# Substitutions in a minibinder against a glutaredoxin domain

Target, a glutaredoxin domain-containing protein from Rhabditina (possibly one domain of it): MGGVTSKVNVDVVQEQVKKDPVVMYTKNSCTFCNKAKDLFSDVKVAYKEVNLDSLKEAQPQDYLGIVNGLVYTTRQTSVPQIFICGRFVGGFTELEALRNAGHLFEAIAQCTGENAPQE

Starting binder, 85 residues: QALAALSDDEQYLELERIFREIARRSRGSDFREAYREAYRELDRLRDAGQISEFIYFLGLAMIFLMFLDASDEELDEYARRRRAQ

Predicted starting complex, target first:
Amino acid sequence: MGGVTSKVNVDVVQEQVKKDPVVMYTKNSCTFCNKAKDLFSDVKVAYKEVNLDSLKEAQPQDYLGIVNGLVYTTRQTSVPQIFICGRFVGGFTELEALRNAGHLFEAIAQCTGENAPQE
Amino acid sequence: QALAALSDDEQYLELERIFREIARRSRGSDFREAYREAYRELDRLRDAGQISEFIYFLGLAMIFLMFLDASDEELDEYARRRRAQ
């Protein structure tokens, strides 16, 4: 397996999405990213933002591997890409559906203090 | 099948060339159309057995990269043209 297989960094993505209860991948000038941020603000949920434009500038050598790893994991080609407790939820539409169904806080609780790993 | 006979690296490069051409043809238009065309072409190549499943997933990542990169340049140019109007 040649050069392209070494440029898919699934492990880094998996580490990123597990570090915080809510992780959202974004870019600049993203309407649905802003809608997701507004939703989180309205319900007072903290999130870790991974802005891909900032990543490209700050870590250009890692950028391609992370983007490849992200898409390999989620199979989505748009932003935002939202993870709750390391699990891919989707974009804004799926986040909104989760909130409207009353399951958003339940999903976050799976990895917070009340639902911390029990063994 | 010409593409199917190529290595993963060569399939990747050919796919990148195809997608760059799609983006070039869509310059100045609704880039959602380029996005949809790239998806249709990627699915066509997979369904025809021209690319491996691994290359299909990298093709999805290429579509995402096209979206990310085009948005930076095309949005900046688009905003400048709007201000001039």
């Amino acid at each position: 397996m040649g050069g392209v297989t070494s440029k898919v960094n699934v492990d880094v993505v998996q580490e990123q999405v597990k570090k915080d209860p809510v992780v959202m991948y974004t870019k600049n000038s993203c309407t649905f990213c802003n809608k997701a941020k507004d939703l989180f603000s309205d319900v007072k949920v903290a999130y870790k933002e991974v802005n891909l434009d900032s990543l490209k500038e700050a870590q250009p050598q890692d950028y391609l591997g992370i983007v490849n790893g992200l898409v390999y994991t989620t199979r989505q080609t748009s932003v935002p890409q939202i993870f709750i407790c390391g699990r891919f939820v989707g974009g804004f539409t799926e986040l909104e559906a989760l909130r409207n169904a009353g399951h958003l806080f339940e999903a976050i609780a799976q990895c917070t203090g009340e639902n911390a790993p029990q063994e | 099948q010409a593409l199917a006979a190529l290595s993963d690296d060569e399939q990747y490069l050919e796919l990148e060339r195809i997608f760059r051409e799609i983006a070039r043809r869509s310059r100045g238009s609704d880039f959602r159309e380029a996005y949809r065309e790239a998806y249709r072409e990627l699915d066509r190549l997979r369904d025809a057995g021209q690319i491996s499943e691994f290359i299909y997933f990298l093709g999805l990542a290429m579509i995402f990269l096209m979206f990310l990169d085009a948005s930076d340049e095309e949005l900046d140019e688009y905003a400048r043209r709007r201000r001039a109007q």

In the starting complex, the binder's third helix lay along the target's helical residues Y63, V67, N68, V71 and Y72 and its R75–V79 loop. The second helix reached target T77, and the first met target V4.

All structures and outcomes here are model predictions, not experimental results. Each candidate was compared with the parent sequence, the best design up to that point.

## L60D

When L60D was applied to the binder, predicted binding fell sharply. The leucine had rested against target R75 and T77, whereas the variant could not be placed reliably. Although aspartate can pair with arginine, this position probably needed a nonpolar surface.

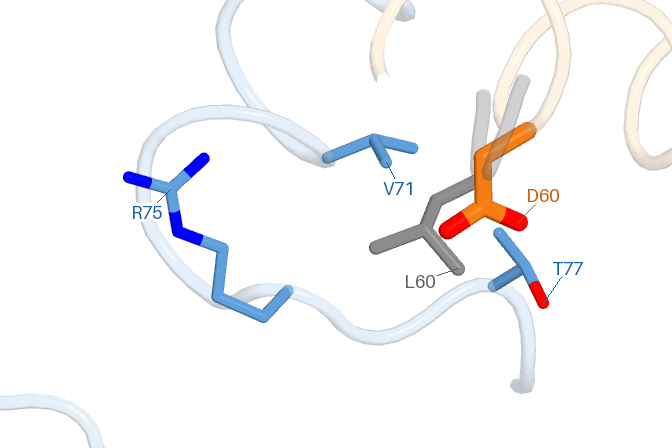
L60D near target V71, R75 and T77, with the old side chain gray, the new one orange and target residues blue. Dashes in these pictures mark polar contacts in a single prediction; the description keeps to bonds found in a majority of the models.

## D8V and D9I

D8V with D9I was a probable wash in the predictions. Binder D8 had only grazed target V4, and valine made no lasting contact. Isoleucine could not keep binder D9's hydrogen bond to the target V4 backbone. That bond seemed dispensable, though new contacts with target T31 and T93 may have compensated.

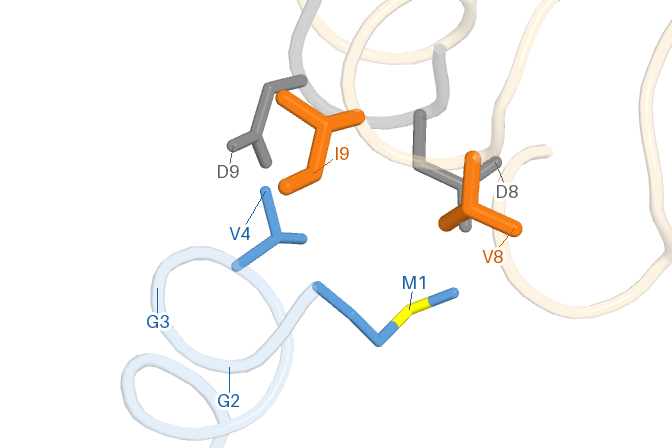
D8V and D9I beside target M1, G2, G3 and V4.

## F54L and A61T

With F54L and A61T, the binder was expected to hold the target much as before. Position 54 kept target V4 and exchanged V8 for T5. Threonine 61 traded target V71 for V67 and hydrogen-bonded to target N68, without net benefit for the pair.

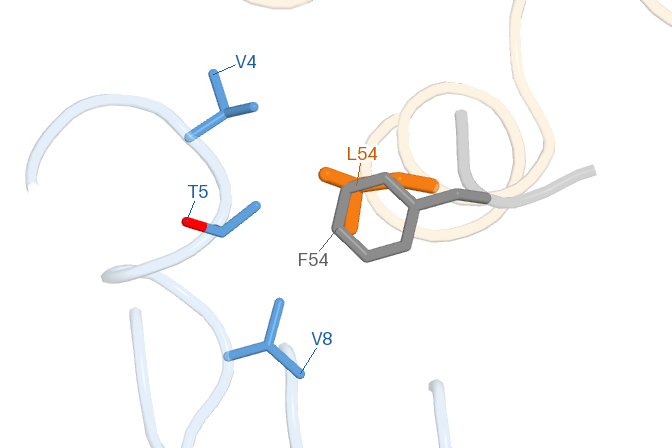
F54L with target V4, T5 and V8.

## Y39V

Predicted binding went down with Y39V. The tyrosine had touched and hydrogen-bonded to target T77. Valine, short and without a polar group, did neither, which plausibly explained the decline.

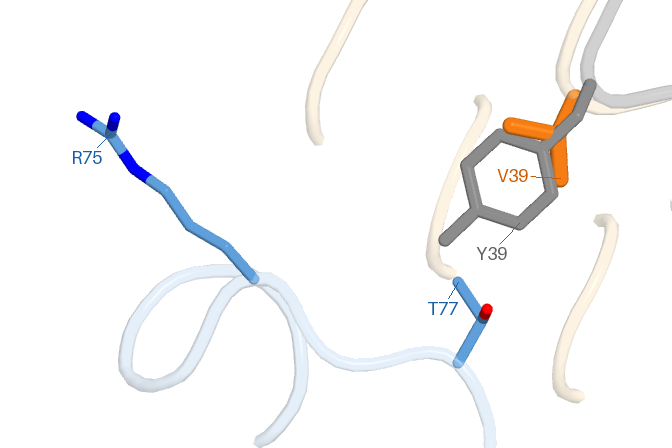
Y39V with target R75 and T77.

## L60H and S71Q

L60H with S71Q was computed to be a severe impairment. No dependable binding mode emerged. Binder S71 had made no stable contact, so suspicion fell on the polar ring replacing leucine against target R75 and T77, although the substitutions were not separated.

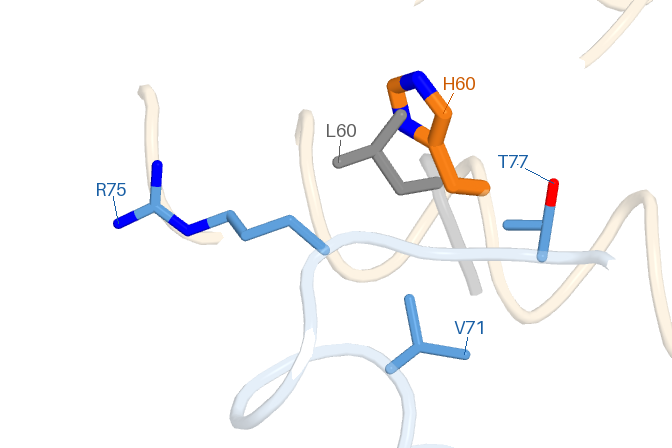
L60H with target V71, R75 and T77.

## F57E and L60Y

With F57E and L60Y, the binder was predicted to bind far less avidly. Binder F57 had lain against target Y72 and R75, next to L60, and the variant's placement was uncertain. Either the new charge or the bulky tyrosine could have disrupted this patch.

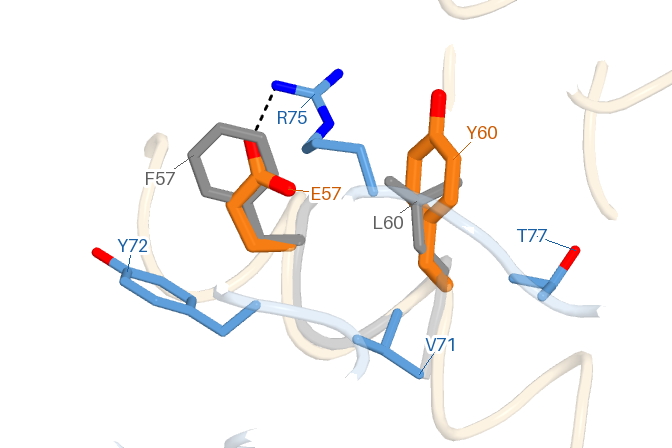
F57E and L60Y with target V71, Y72, R75 and T77.

## Y12L

Applying Y12L lowered modelled binding. Leucine still touched target V4 and added T5, but binder F54 and L58 lost target V4, and binder Y35 lost a hydrogen bond to target T77. The larger ring may have supported its neighbors' positions.

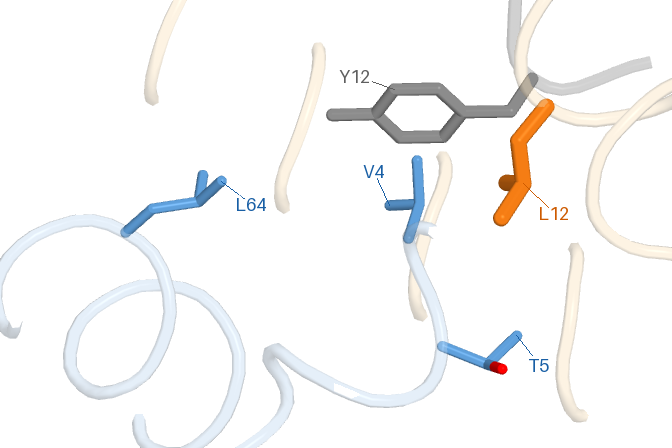
Y12L with target V4, T5 and L64.

## Y12F, L60E and F64K

Together, Y12F, L60E and F64K brought a large predicted impairment. The complex could not be modelled with confidence. Binder F64 had nestled among target L52, V67, V71 and T77–V79. Burying charges there and at position 60 was probably costlier than removing the hydroxyl at 12, but none was tested alone.

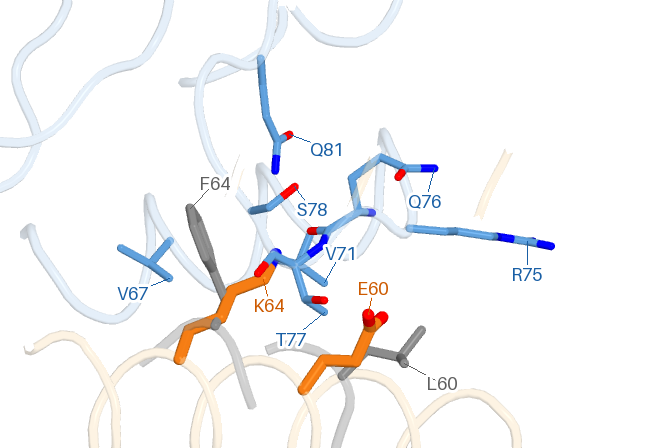
F64K and L60E, laid onto the parent's pose, with target V67, V71, R75, T77 and S78.

## Y35F

With Y35F, predicted affinity stayed about level. Removing the hydroxyl abolished hydrogen bonding to target T77, including its backbone, and phenylalanine made no persistent contact. Those bonds apparently contributed little overall.

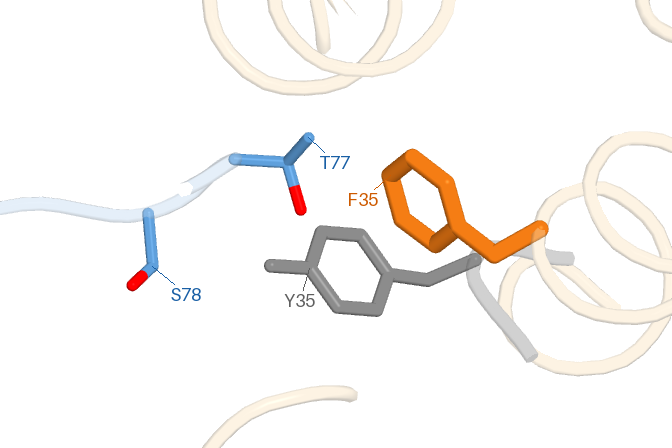
Y35F with target T77 and S78.

## F57A

When F57A was applied, predicted binding went up. Alanine still touched target Y72 and R75, and binder E53 gained a salt bridge to that arginine. Removing the ring may have relieved crowding and given the arginine room. This candidate became the parent sequence.

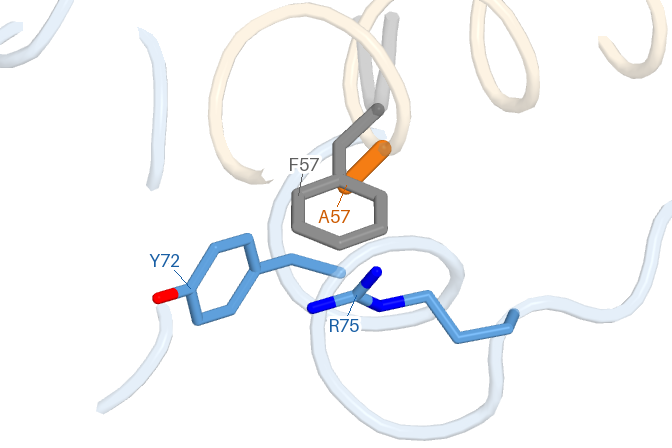
F57A with target Y72 and R75.

## F64L, S71A and L75P

F64L, S71A and L75P were a probable improvement in computed binding. Leucine 64 kept target V71, T77 and S78 but gave up L52, V67 and V79. Alanine 71 brushed target K27, and position 75 remained without stable contact. Proline can stiffen a loop, but the contacts did not explain the gain or single out a substitution. All three entered the parent sequence.

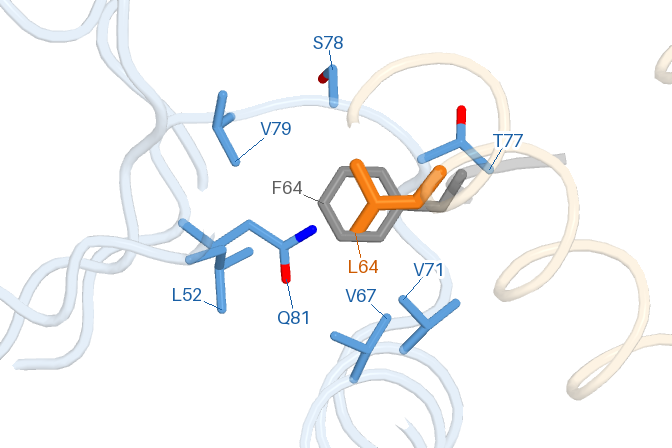
F64L with target L52, V67, V71, T77, S78 and V79.

## L65V and L68M

With L65V and L68M, the binder was expected to bind about as avidly as its parent. The pose shifted: the shorter valine only skimmed target Y63 and V67, and position 68 left target K27 and L52 for S78. A salt bridge from binder R80 to target E94 perhaps offset the loss of one from binder D69 to target K56.

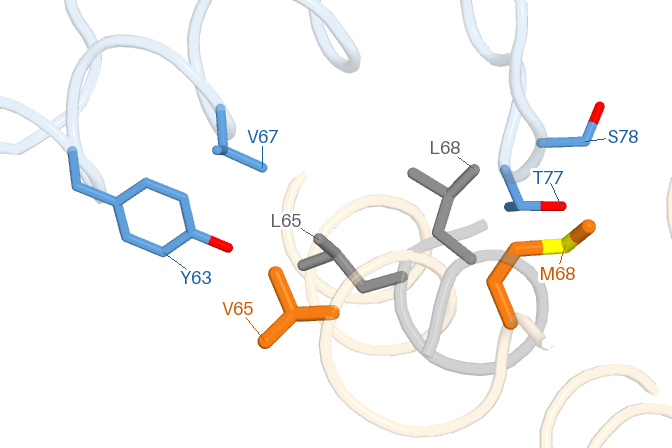
L65V and L68M, with the parent laid onto the new pose, beside target Y63, V67, T77 and S78.

## L64Q

Predicted binding dropped steeply with L64Q. Leucine had contacted target V71, T77 and S78, while the variant found no convincing placement. Glutamine is similar in size, so burying its polar amide was the likely problem.

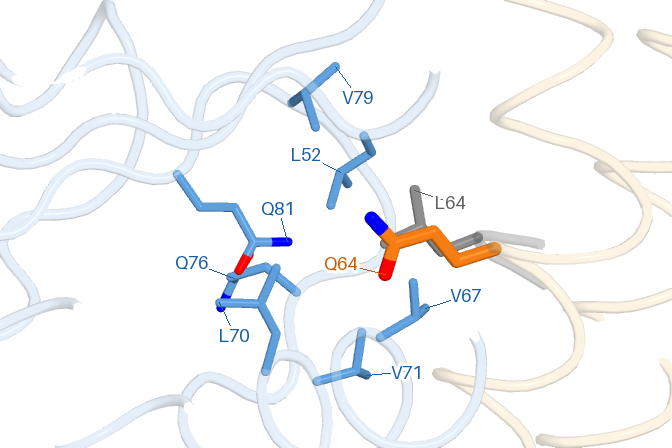
L64Q, laid onto the parent's pose, with target L52, V67, V71 and V79.

## L64A

L64A was a probable impairment in the model. Alanine retained target T77 but no longer reached V71 or S78. Nonpolar character seemed to preserve the complex, while a lone methyl group underfilled the site.

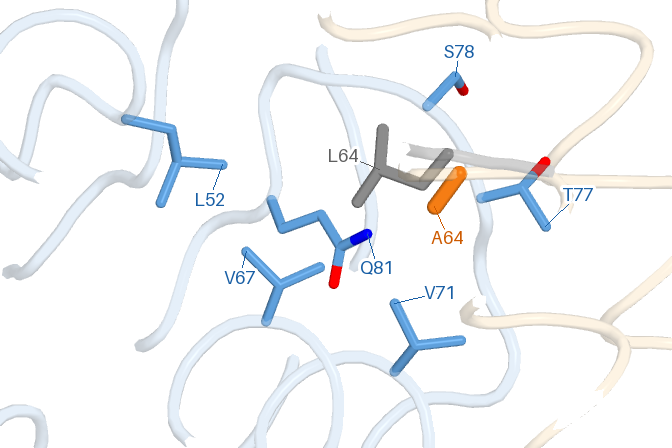
L64A with target L52, V67, V71, T77 and S78.

## E53Q and P75A

With E53Q and P75A, the binder was predicted to bind less avidly. Position 53 only grazed target R75 in both parent and variant, and position 75 had no lasting contact. Elsewhere, binder L64 lost target V71 and binder L68 lost target L52. Either lost charge attraction or a looser loop could have acted indirectly.

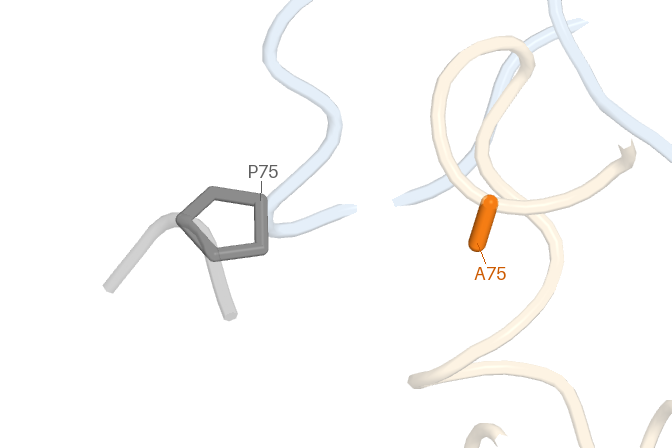
P75A, with the parent laid onto the new pose and no target residue close enough to draw.

## D9Q and Y35N

When D9Q and Y35N were applied, computed binding fell greatly. Binder D9 had hydrogen-bonded to target V4, and binder Y35 to target T77. No trustworthy pose remained. Earlier candidates had tolerated losing each residue's bonds, so removal of the ring at 35, or the combination, may have been responsible.

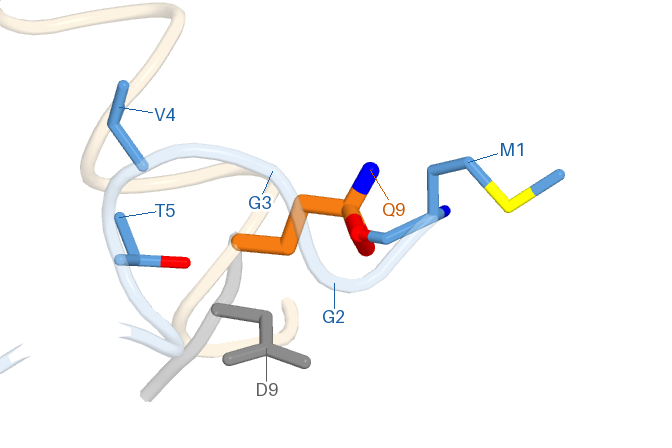
D9Q beside target G3, V4 and T5.

## I63A

I63A was a major predicted impairment. Isoleucine had contacted only target T77, yet the variant could not be docked reliably. Its bulk may have both cradled that threonine and supported the binder's own fold.

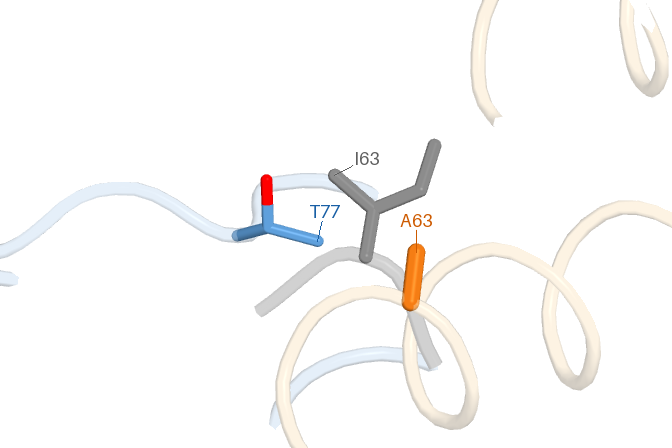
I63A with target T77.

## A57S, L58Q and P75A

With A57S, L58Q and P75A, much weaker binding was expected. The variant had no well-defined placement. Binder A57 had touched target Y72 and R75, and binder L58 target V8 and N68. Making both polar may have been costly, but removal of the proline confounded that reading.

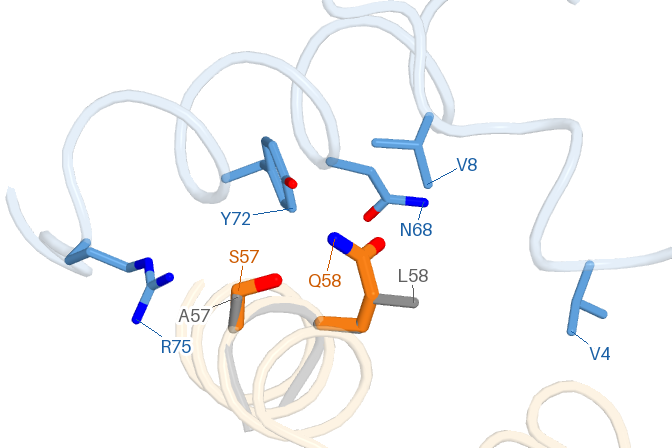
A57S and L58Q with target V4, V8, N68, Y72 and R75.

## L3M and Y39N

Applying L3M and Y39N raised predicted binding. Position 3 made no stable contact either way. In this parent, binder Y39 had touched target T77 without hydrogen bonding, whereas asparagine did both. The pose shifted, bringing binder L64 against target V67 and giving binder D69 a backbone hydrogen bond to target K27. Asparagine offered a polar group that valine had lacked, though methionine's share was unknown. Both substitutions were kept.

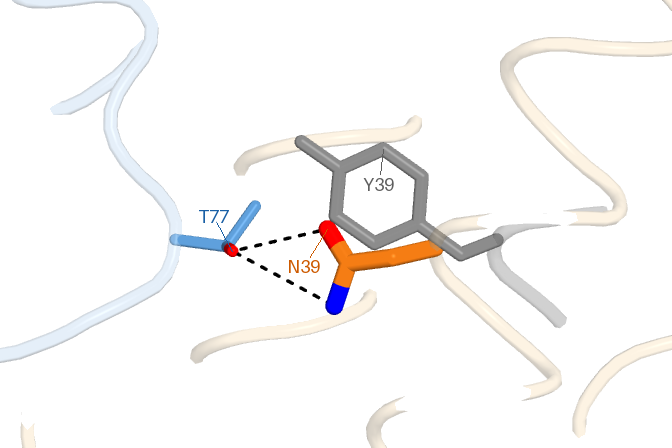
Y39N with target T77.

## The resulting design

The best design carried L3M, Y39N, F57A, F64L, S71A and L75P: QAMAALSDDEQYLELERIFREIARRSRGSDFREAYREANRELDRLRDAGQISEFIYALGLAMILLMFLDAADEEPDEYARRRRAQ

It was predicted to bind far better than the start, with a confidently modelled interface. Binder loop residues A71, D72 and E73 now hydrogen-bonded among target T31, F32, V79, F92 and T93, and binder P75 touched target F32. Like charges remained close, with binder D69 near target D53 and binder E73 near target E94.

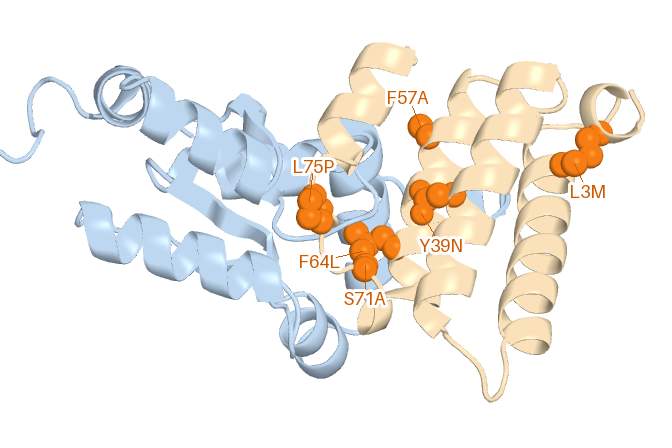
The final complex, with the target pale blue, the binder pale orange and side chains differing from the start as orange spheres.

## What this target wants from a binder

The predictions favored a nonpolar face on the binder's third helix, sized to fit. Binder L60 and I63 covered target T77, with L60 also meeting R75. Position 64, facing target L52, V67 and V71, favored leucine over alanine and especially glutamine. Position 57 favored a small side chain, alanine over phenylalanine, against target Y72 and R75.

Around that center, the predictions favored a side chain able to hydrogen-bond to target T77 at position 39, tyrosine over leucine at 12, and possibly a ring at 35 and proline at 75. Binder positions 8, 9, 54, 61, 65 and 68 tolerated the paired, largely nonpolar replacements tried.

The changes to avoid were polar or charged groups at binder positions 60 and 64, and truncation at 63 or 64. Every candidate that replaced L60 was predicted to bind far worse, though only aspartate was tested alone.